Side-chain swaps in a nanobody designed against YtkD

The starting design is a nanobody modelled against a helix and a neighbouring strand of nucleoside triphosphatase YtkD from Brockia lithotrophica. All structures and binding changes here are computed, with none confirmed by measurement.

Target: MYPHTFSDRLGNRIELVWEESGKGLPPEAPTDVLVVPQLGRGLVFTRHRTRGIELPGGKIHPGEPPLLAAAREAYEEAGISFRALRRIGAYRIRAPEGTLLHVKIVFWGEVDALLPFPAASDGLEALVYPEPPSPPLPVPPFSPYLGDDLYAHILTYGRKKGWLPP

Starting nanobody: EVQLVESGGGLVQPGGSLRLSCAASGSDLSDNIMAWYRQAPGKGRELVAGIDGGSNTSYADSVKGRFTISRDNAKNTLYLQMNSLRPEDTAVYYCAFFDEDPEELITFLYWGQGTLVTVSS

The two are predicted to dock like this:
């Protein structure tokens, strides 16, 4: 079924589609990426200095493939090195009045290594959860922008694929 | 087995130029994403430049206009031309290959061992 539709904490409408839905990814040009870094049976998050704990992600640079942006953001935010990346879906973020704000491609990554993170002036760091934290996620310390519905759908997807334990 | 071998690093004065090469074996670089990363002493790794399966390129703001990424598919080799080098460009430079498997819908990432670039008077 197309798509999973829900609201974020800011009142924006989220329209999420998985790669296997048979509907294809959104036709709009992607603007951002979100990365789900899996290490063993758990997940790796990043700590943003002001937003809190969240999954890595950010804007796609002009001319940059979304796959490269996913790898870049995870390296830049938490020193994450991947063995493999899979494009698993995408979501649109619409303002309450209907304006399309973002088109985000979702990647699932198998973490190869966490590189030593030198002291950073902005406070970013890698946070390893040996088991995925269960939604709803407490705010603080988690980012209010992560969104419990989006995160819950991601976990369900990973479990359905057999990547995460039940 | 995919192997990436970087070369062309060395000591250069500020304002100088170097050309880095990354020769690949075990897989065809054609139509795949490639990138150069660097890691300065005491810093995290950063993306320097990327090239997609076609000819589209992207660059970090700090190197835009000075560095050029390119690929020679016949030689299975990725290049980084670095001009107007600055002391801040001193780092170990790494080649990255995003080996896409369209049938399995997975991309494997491979890295070279790195080549040291030192920009110093």
């Amino acid at each position: 079924m197309y798509p999973h539709t829900f609201s974020d904490r800011l009142g924006n409408r989220i329209e999420l589609v998985w790669e296997e839905s048979g509907k294809g990814l959104p036709p709009e040009a992607p603007t951002d990426v979100l990365v789900v870094p899996q290490l063993g049976r758990g997940l790796v998050f990043t700590r943003h200095r002001t937003r809190g704990i969240e999954l890595p992600g950010g804007k796609i640079h002009p001319g940059e493939p979304p796959l490269l942006a996913a790898a870049r953001e995870a390296y830049e935010e938490a020193g994450i090195s991947f063995r493999a990346l899979r494009r698993i879906g995408a979501y649109r973020i619409r303002a309450p009045e209907g304006t399309l704000l973002h088109v985000k491609i979702v990647f699932w990554g198998e973490v190869d290594a966490l590189l030593p993170f030198p002291a950073a002036s902005d406070g970013l760091e890698a946070l390893v959860y040996p088991e995925p934290p269960s939604p709803p996620l407490p705010v603080p310390p988690f980012s209010p922008y992560l969104g419990d519905d989006l995160y819950a759908h991601i976990l369900t997807y990973g479990r359905k694929k057999g990547w995460l334990p039940p | 087995e995919v192997q990436l071998v970087e070369s062309g690093g060395g000591l250069v004065q500020p304002g100088g130029s170097l050309r880095l090469s990354c020769a690949a074996s075990g897989s065809d670089l054609s139509d795949n994403i490639m990138a150069w990363y660097r890691q300065a002493p005491g810093k995290g790794r950063e993306l320097v430049a990327g090239i997609d399966g076609g000819s589209n390129t992207s660059y970090a703001d700090s190197v835009k206009g000075r560095f050029t990424i390119s690929r020679d598919n016949a030689k299975n080799t990725l290049y980084l031309q670095m001009n107007s080098l600055r002391p801040e460009d001193t780092a170990v430079y790494y080649c990255a290959f995003f080996d896409e498997d369209p049938e399995e819908l997975i991309t494997f990432l491979y890295w070279g061992q790195g080549t040291l670039v030192t920009v110093s008077s």

Numbering runs sequentially along each chain, without an antibody scheme. In the binder's CDR3, Thr107 and Leu109 form backbone hydrogen bonds with Leu85 and Arg83 of the target strand. Binder Ile33, Ala35, Leu47 and Phe98 gather around Leu68 of the target helix, while framework Arg45 and Trp111 meet target Tyr75.

With tyrosine in place of Ile106 in CDR3, predicted binding is far weaker than in the starting design. Isoleucine rests against target Ala84 and Arg86, whereas the variant cannot be placed reliably. The ring may be too bulky here.

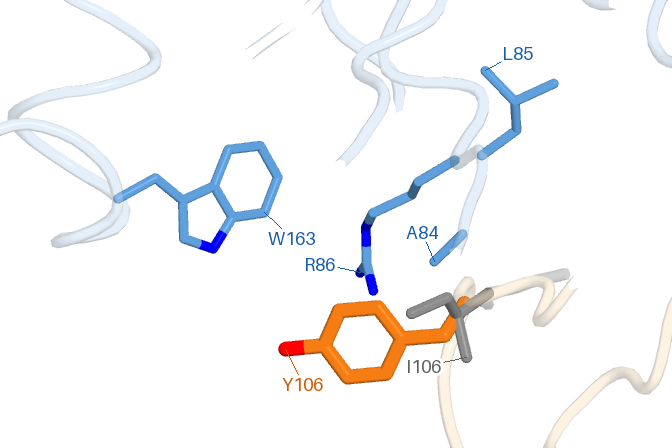
Tyrosine in place of Ile106 near target Ala84, Leu85, Arg86 and Trp163, with the old side chain gray, the new orange and the target blue. Dashes in these pictures mark polar contacts in a single prediction; some don't hold up in repeat predictions, and the text doesn't count them.

The binder with leucine in place of Thr107 is a much weaker predicted hit than the start. Threonine touches target Leu67 while its backbone pairs with Leu85. The variant has no dependable pose, but a larger side chain could disturb this fit.

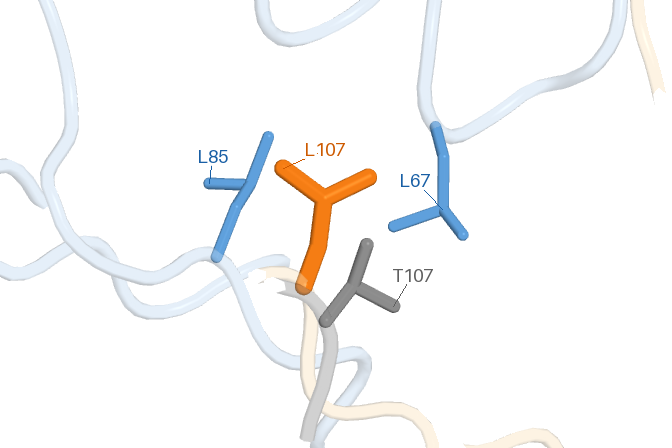
Leucine in place of Thr107, with target Leu67 and Leu85.

Glycine in place of Leu105 improves predicted engagement and becomes the best design so far. Leucine only grazes target Arg86, and glycine just brushes Leu85, Arg86 and Arg87. These contacts explain little; perhaps CDR3 benefits from extra flexibility or from shedding an underused hydrophobic group.

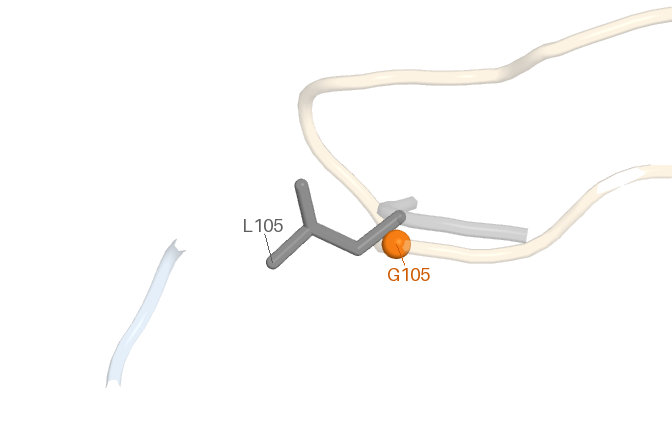
Glycine in place of binder Leu105.

Serine in place of Thr107, together with tryptophan in place of Phe108, is neutral for predicted binding, and neither is kept. Serine preserves the contact with target Leu67 and the backbone bond to Leu85, suggesting that a small hydroxyl side chain suffices. Tryptophan covers target Arg83 and Ala84, where phenylalanine in the current model meets only Ala84.

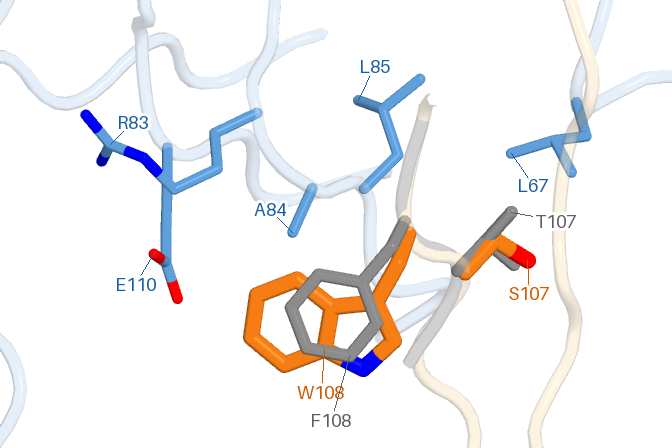
Serine in place of Thr107 and tryptophan in place of Phe108, with target Leu67, Arg83, Ala84 and Leu85.

With alanine in place of Gly50 in CDR2, binding is expected to decrease relative to the best design so far. Both residues merely skim target Leu68, but their neighbours rearrange. Binder Ile33 shifts from target Leu67 to Leu68, binder Leu47 trades target Arg72 for Glu64, and binder Ser58 loses Glu64. The added methyl may change how this face sits, and glycine stays.

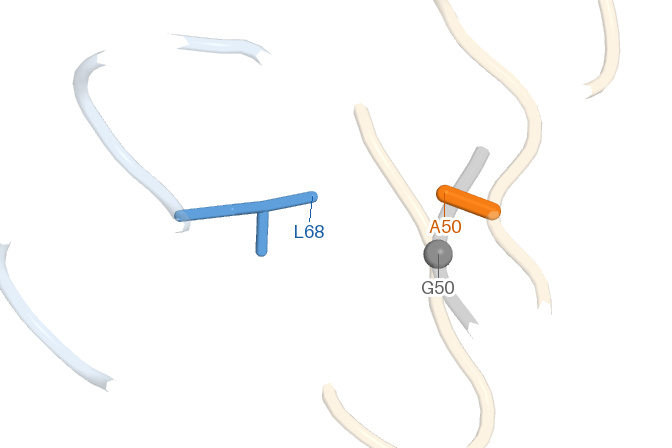
Alanine in place of Gly50, with target Leu68.

In the variant with only tryptophan in place of Phe108, modelled binding is about as strong as in the best design so far. The larger ring again reaches target Arg83 as well as Ala84, to no evident benefit, so phenylalanine remains.

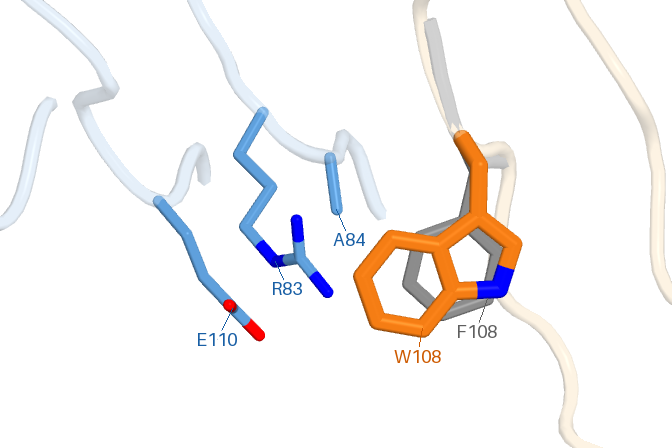
Tryptophan in place of Phe108, with target Arg83, Ala84 and Glu110.

The binder with asparagine in place of Ser58 in CDR2 is a stronger predicted hit, and the swap is carried forward alongside Gly105. Serine contacts only Glu64, in the target loop preceding the helix. Asparagine also lies against Gly63 and hydrogen-bonds to its backbone. Glycine leaves the main chain accessible, which probably suits a polar side chain with more reach.

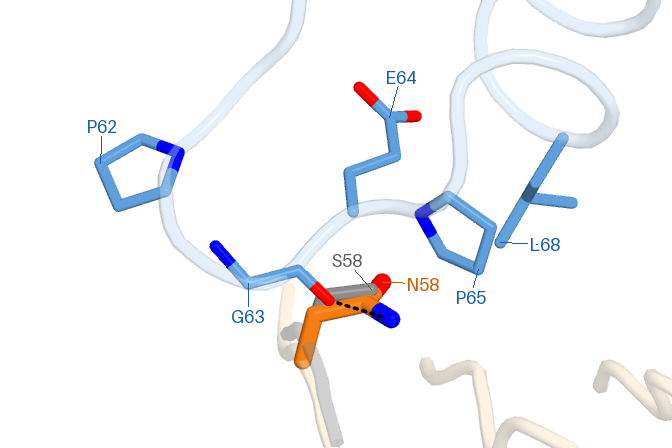
Asparagine in place of Ser58, with target Pro62, Gly63, Glu64 and Pro65.

Proline in place of Leu109 brings a large loss in predicted engagement. Leucine sits against target Ala84 and Leu85 and pairs its backbone with Arg83. Proline touches Phe82 and Leu85, but it has no amide hydrogen to donate, and the bond to Arg83 disappears. Broken strand pairing is the likely cost, though contacts along the helix also shift.

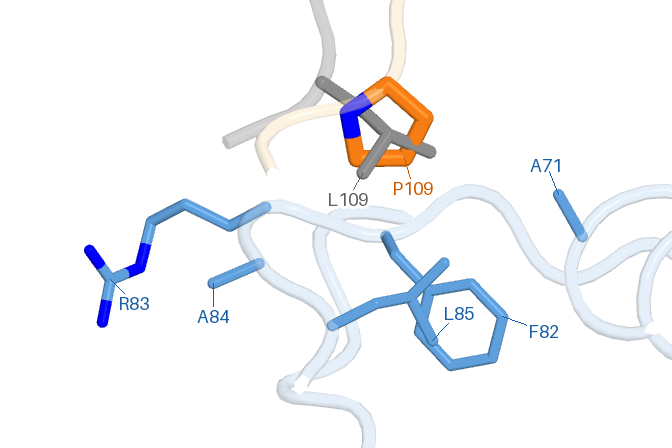
Proline in place of Leu109, with target Phe82, Arg83, Ala84 and Leu85.

Tyrosine in place of Phe98 in CDR3 is neutral for computed binding and is not retained. Either ring covers Leu67, Leu68 and Ala71 on the target helix. The aromatic surface seems to do the work on this hydrophobic patch, with little added by a hydroxyl.

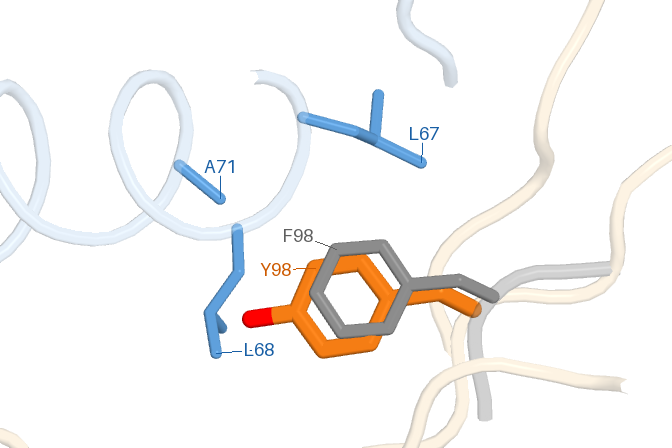
Tyrosine in place of Phe98, with target Leu67, Leu68 and Ala71.

With asparagine in place of Thr107, binding is expected to fall sharply below the best design so far. The contact with target Leu67 and the backbone bond to Leu85 both survive, so the local contacts do not explain it. Elsewhere, binder Leu109 loses target Ala84, and binder Leu47 leaves target Leu68 and Arg72 for Glu64. Taken with leucine and serine, this suggests a size limit at position 107.

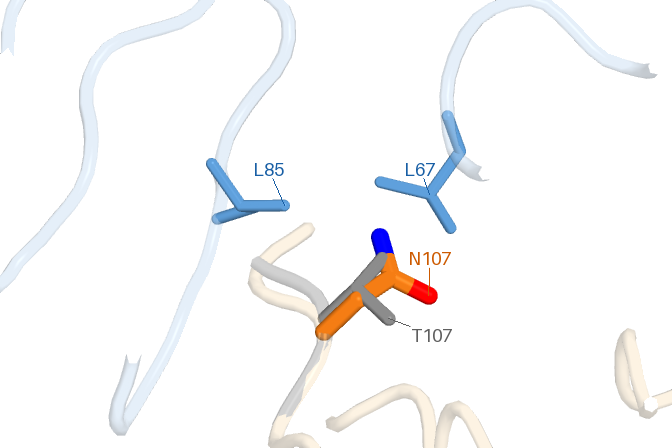
Asparagine in place of Thr107, with target Leu67 and Leu85.

In the variant with valine in place of Ile33 and tyrosine in place of Asn58, predicted binding is stronger, and both swaps join the best design so far. In CDR1, position 33 moves from target Pro65 and Leu67 onto Leu68, which binder Ala35 now also contacts. Tyrosine gives up the hydrogen bond to target Gly63 for one to His61, and spreads across His61, Gly63 and Glu64. Broader coverage of that loop may help, but the credit cannot be divided between the swaps.

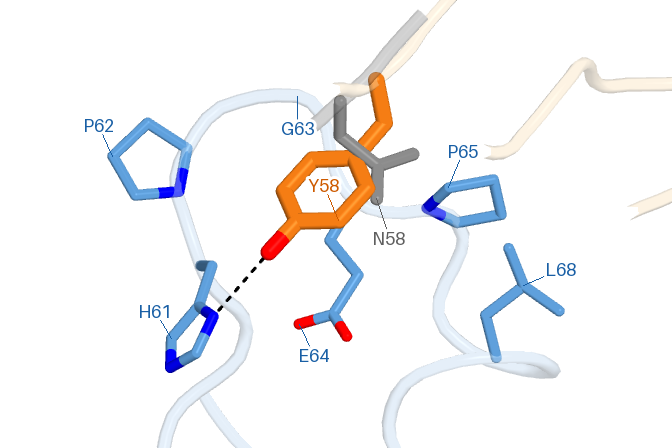
Tyrosine in place of Asn58, with target His61, Gly63 and Glu64.

The binder with phenylalanine in place of Met34 in CDR1 is a far weaker predicted hit. Methionine scarcely reaches target Leu68, and phenylalanine makes no persistent contact with the target. This position usually points into the nanobody core, so a rigid ring may distort the support for neighbouring Val33 and Ala35.

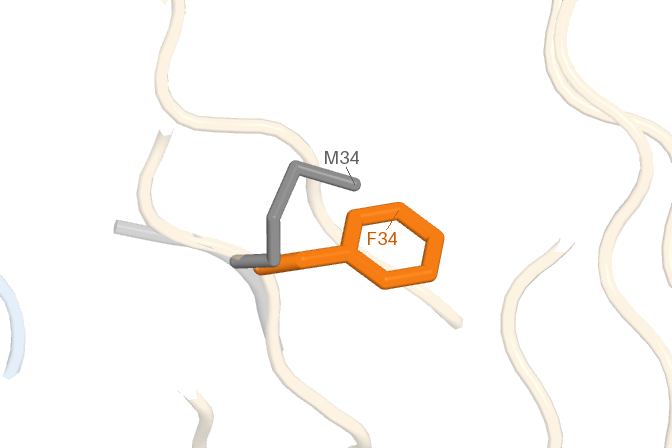
Phenylalanine in place of binder Met34.

Isoleucine in place of Tyr58, combined with phenylalanine in place of Leu109, causes a large drop in modelled engagement. Isoleucine keeps target Glu64 but loses Gly63 and His61, including the hydrogen bond. Phenylalanine retains the backbone bond to target Arg83 and extends to Leu67, Ala71 and Phe82. Meanwhile binder Phe98 loses target Ala71, and binder Ala35 and Leu47 lose target Leu68. Either the reduced hold on the loop or crowding at the helix could be responsible.

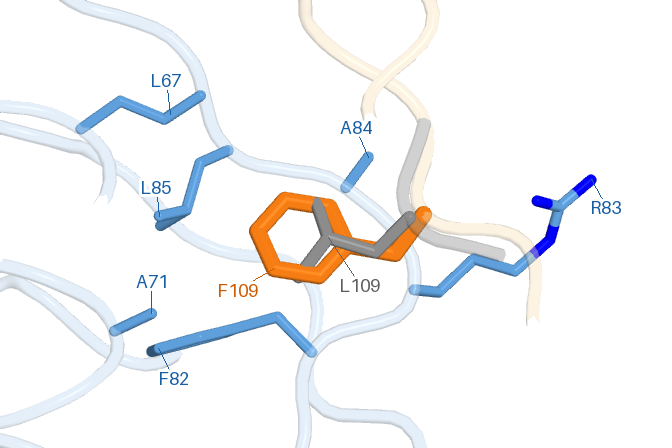
Phenylalanine in place of Leu109, with target Leu67, Ala71 and Phe82 through Leu85.

Alanine in place of Gly105 plus threonine in place of Ile106 is neutral for predicted binding, and the pair is set aside. Alanine, like glycine, only brushes target Arg86. Threonine exchanges isoleucine's packing against target Ala84 and Arg86 for a hydrogen bond to Arg86.

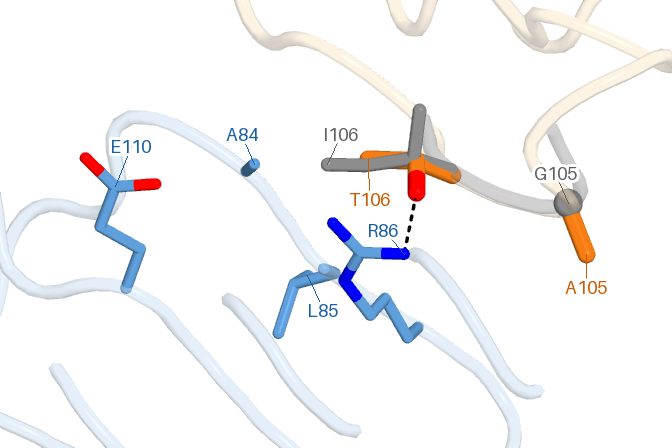
Alanine in place of Gly105 and threonine in place of Ile106, with target Ala84, Leu85 and Arg86.

With methionine in place of Phe108, binding is expected to stay level with the best design so far. Both lie against target Arg83 and Ala84, so a flexible hydrophobic chain apparently serves as well as a ring. Phenylalanine stays.

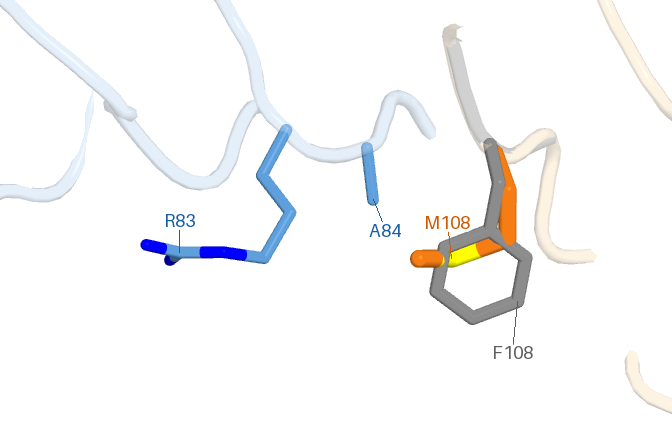
Methionine in place of Phe108, with target Arg83 and Ala84.

In the variant with only threonine in place of Ile106, computed binding is about as strong as in the best design so far. Threonine loses target Ala84 but still leans on Arg86 and hydrogen-bonds to it. The polar contact may offset the lost packing, and the swap is not kept.

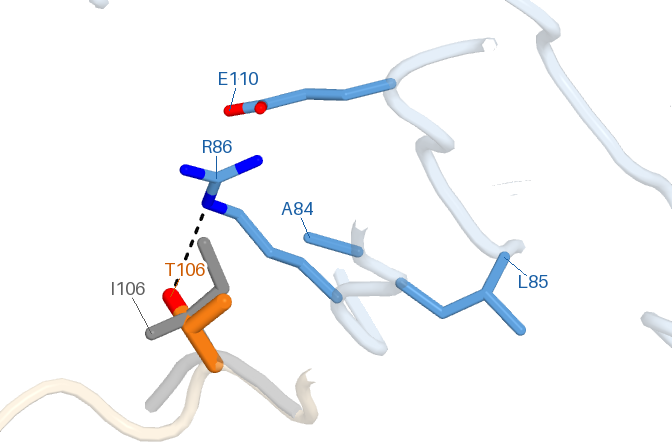
Threonine in place of Ile106, with target Ala84, Leu85 and Arg86.

The binder with valine in place of Ile106 is a comparable predicted hit, so isoleucine remains. Valine keeps target Arg86 and loses Ala84 without gaining a hydrogen bond, which suggests that the Ala84 contact is dispensable here.

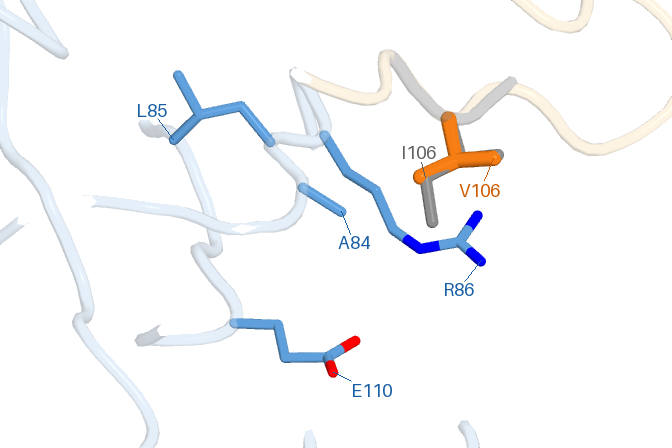
Valine in place of Ile106, with target Ala84, Leu85 and Arg86.

The best design overall carries valine in place of Ile33, tyrosine in place of Ser58 and glycine in place of Leu105. It is predicted to bind far better than the start, and its interface is modelled with confidence.

Final nanobody: EVQLVESGGGLVQPGGSLRLSCAASGSDLSDNVMAWYRQAPGKGRELVAGIDGGSNTYYADSVKGRFTISRDNAKNTLYLQMNSLRPEDTAVYYCAFFDEDPEEGITFLYWGQGTLVTVSS

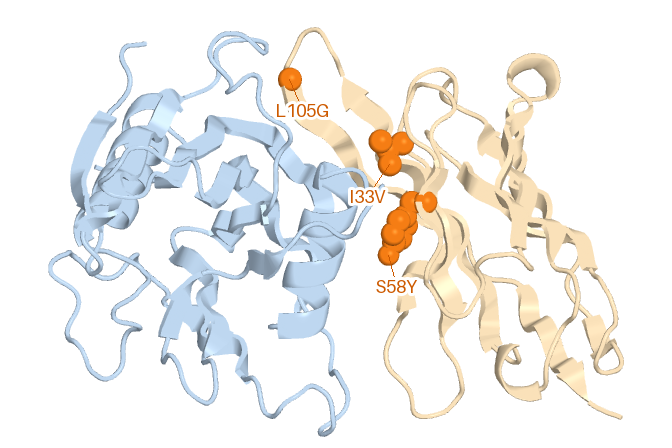
The final complex, with the target pale blue, the binder pale orange and side chains that differ from the start as orange spheres.

For this target, the predictions favor a CDR3 whose backbone at 107 and 109 pairs with target Leu85 and Arg83. On the binder, that goes with a small hydroxyl residue at 107 and leucine at 109. Position 106 accepts compact, branched isoleucine, valine or threonine, 108 accepts phenylalanine, tryptophan or methionine, and 105 does best small.

They also favor hydrophobic cover for the target helix around Leu68, supplied by binder Val33, Ala35, Leu47 and an aromatic residue at 98, with binder Arg45 against target Tyr75. At binder position 58 they prefer a side chain that can reach and hydrogen-bond to the target loop from His61 to Glu64, the best result being tyrosine together with Val33.

The predictions argue against proline at 109, leucine or asparagine at 107, tyrosine at 106, added bulk at 34 or 50, and the combination of Ile58 with Phe109.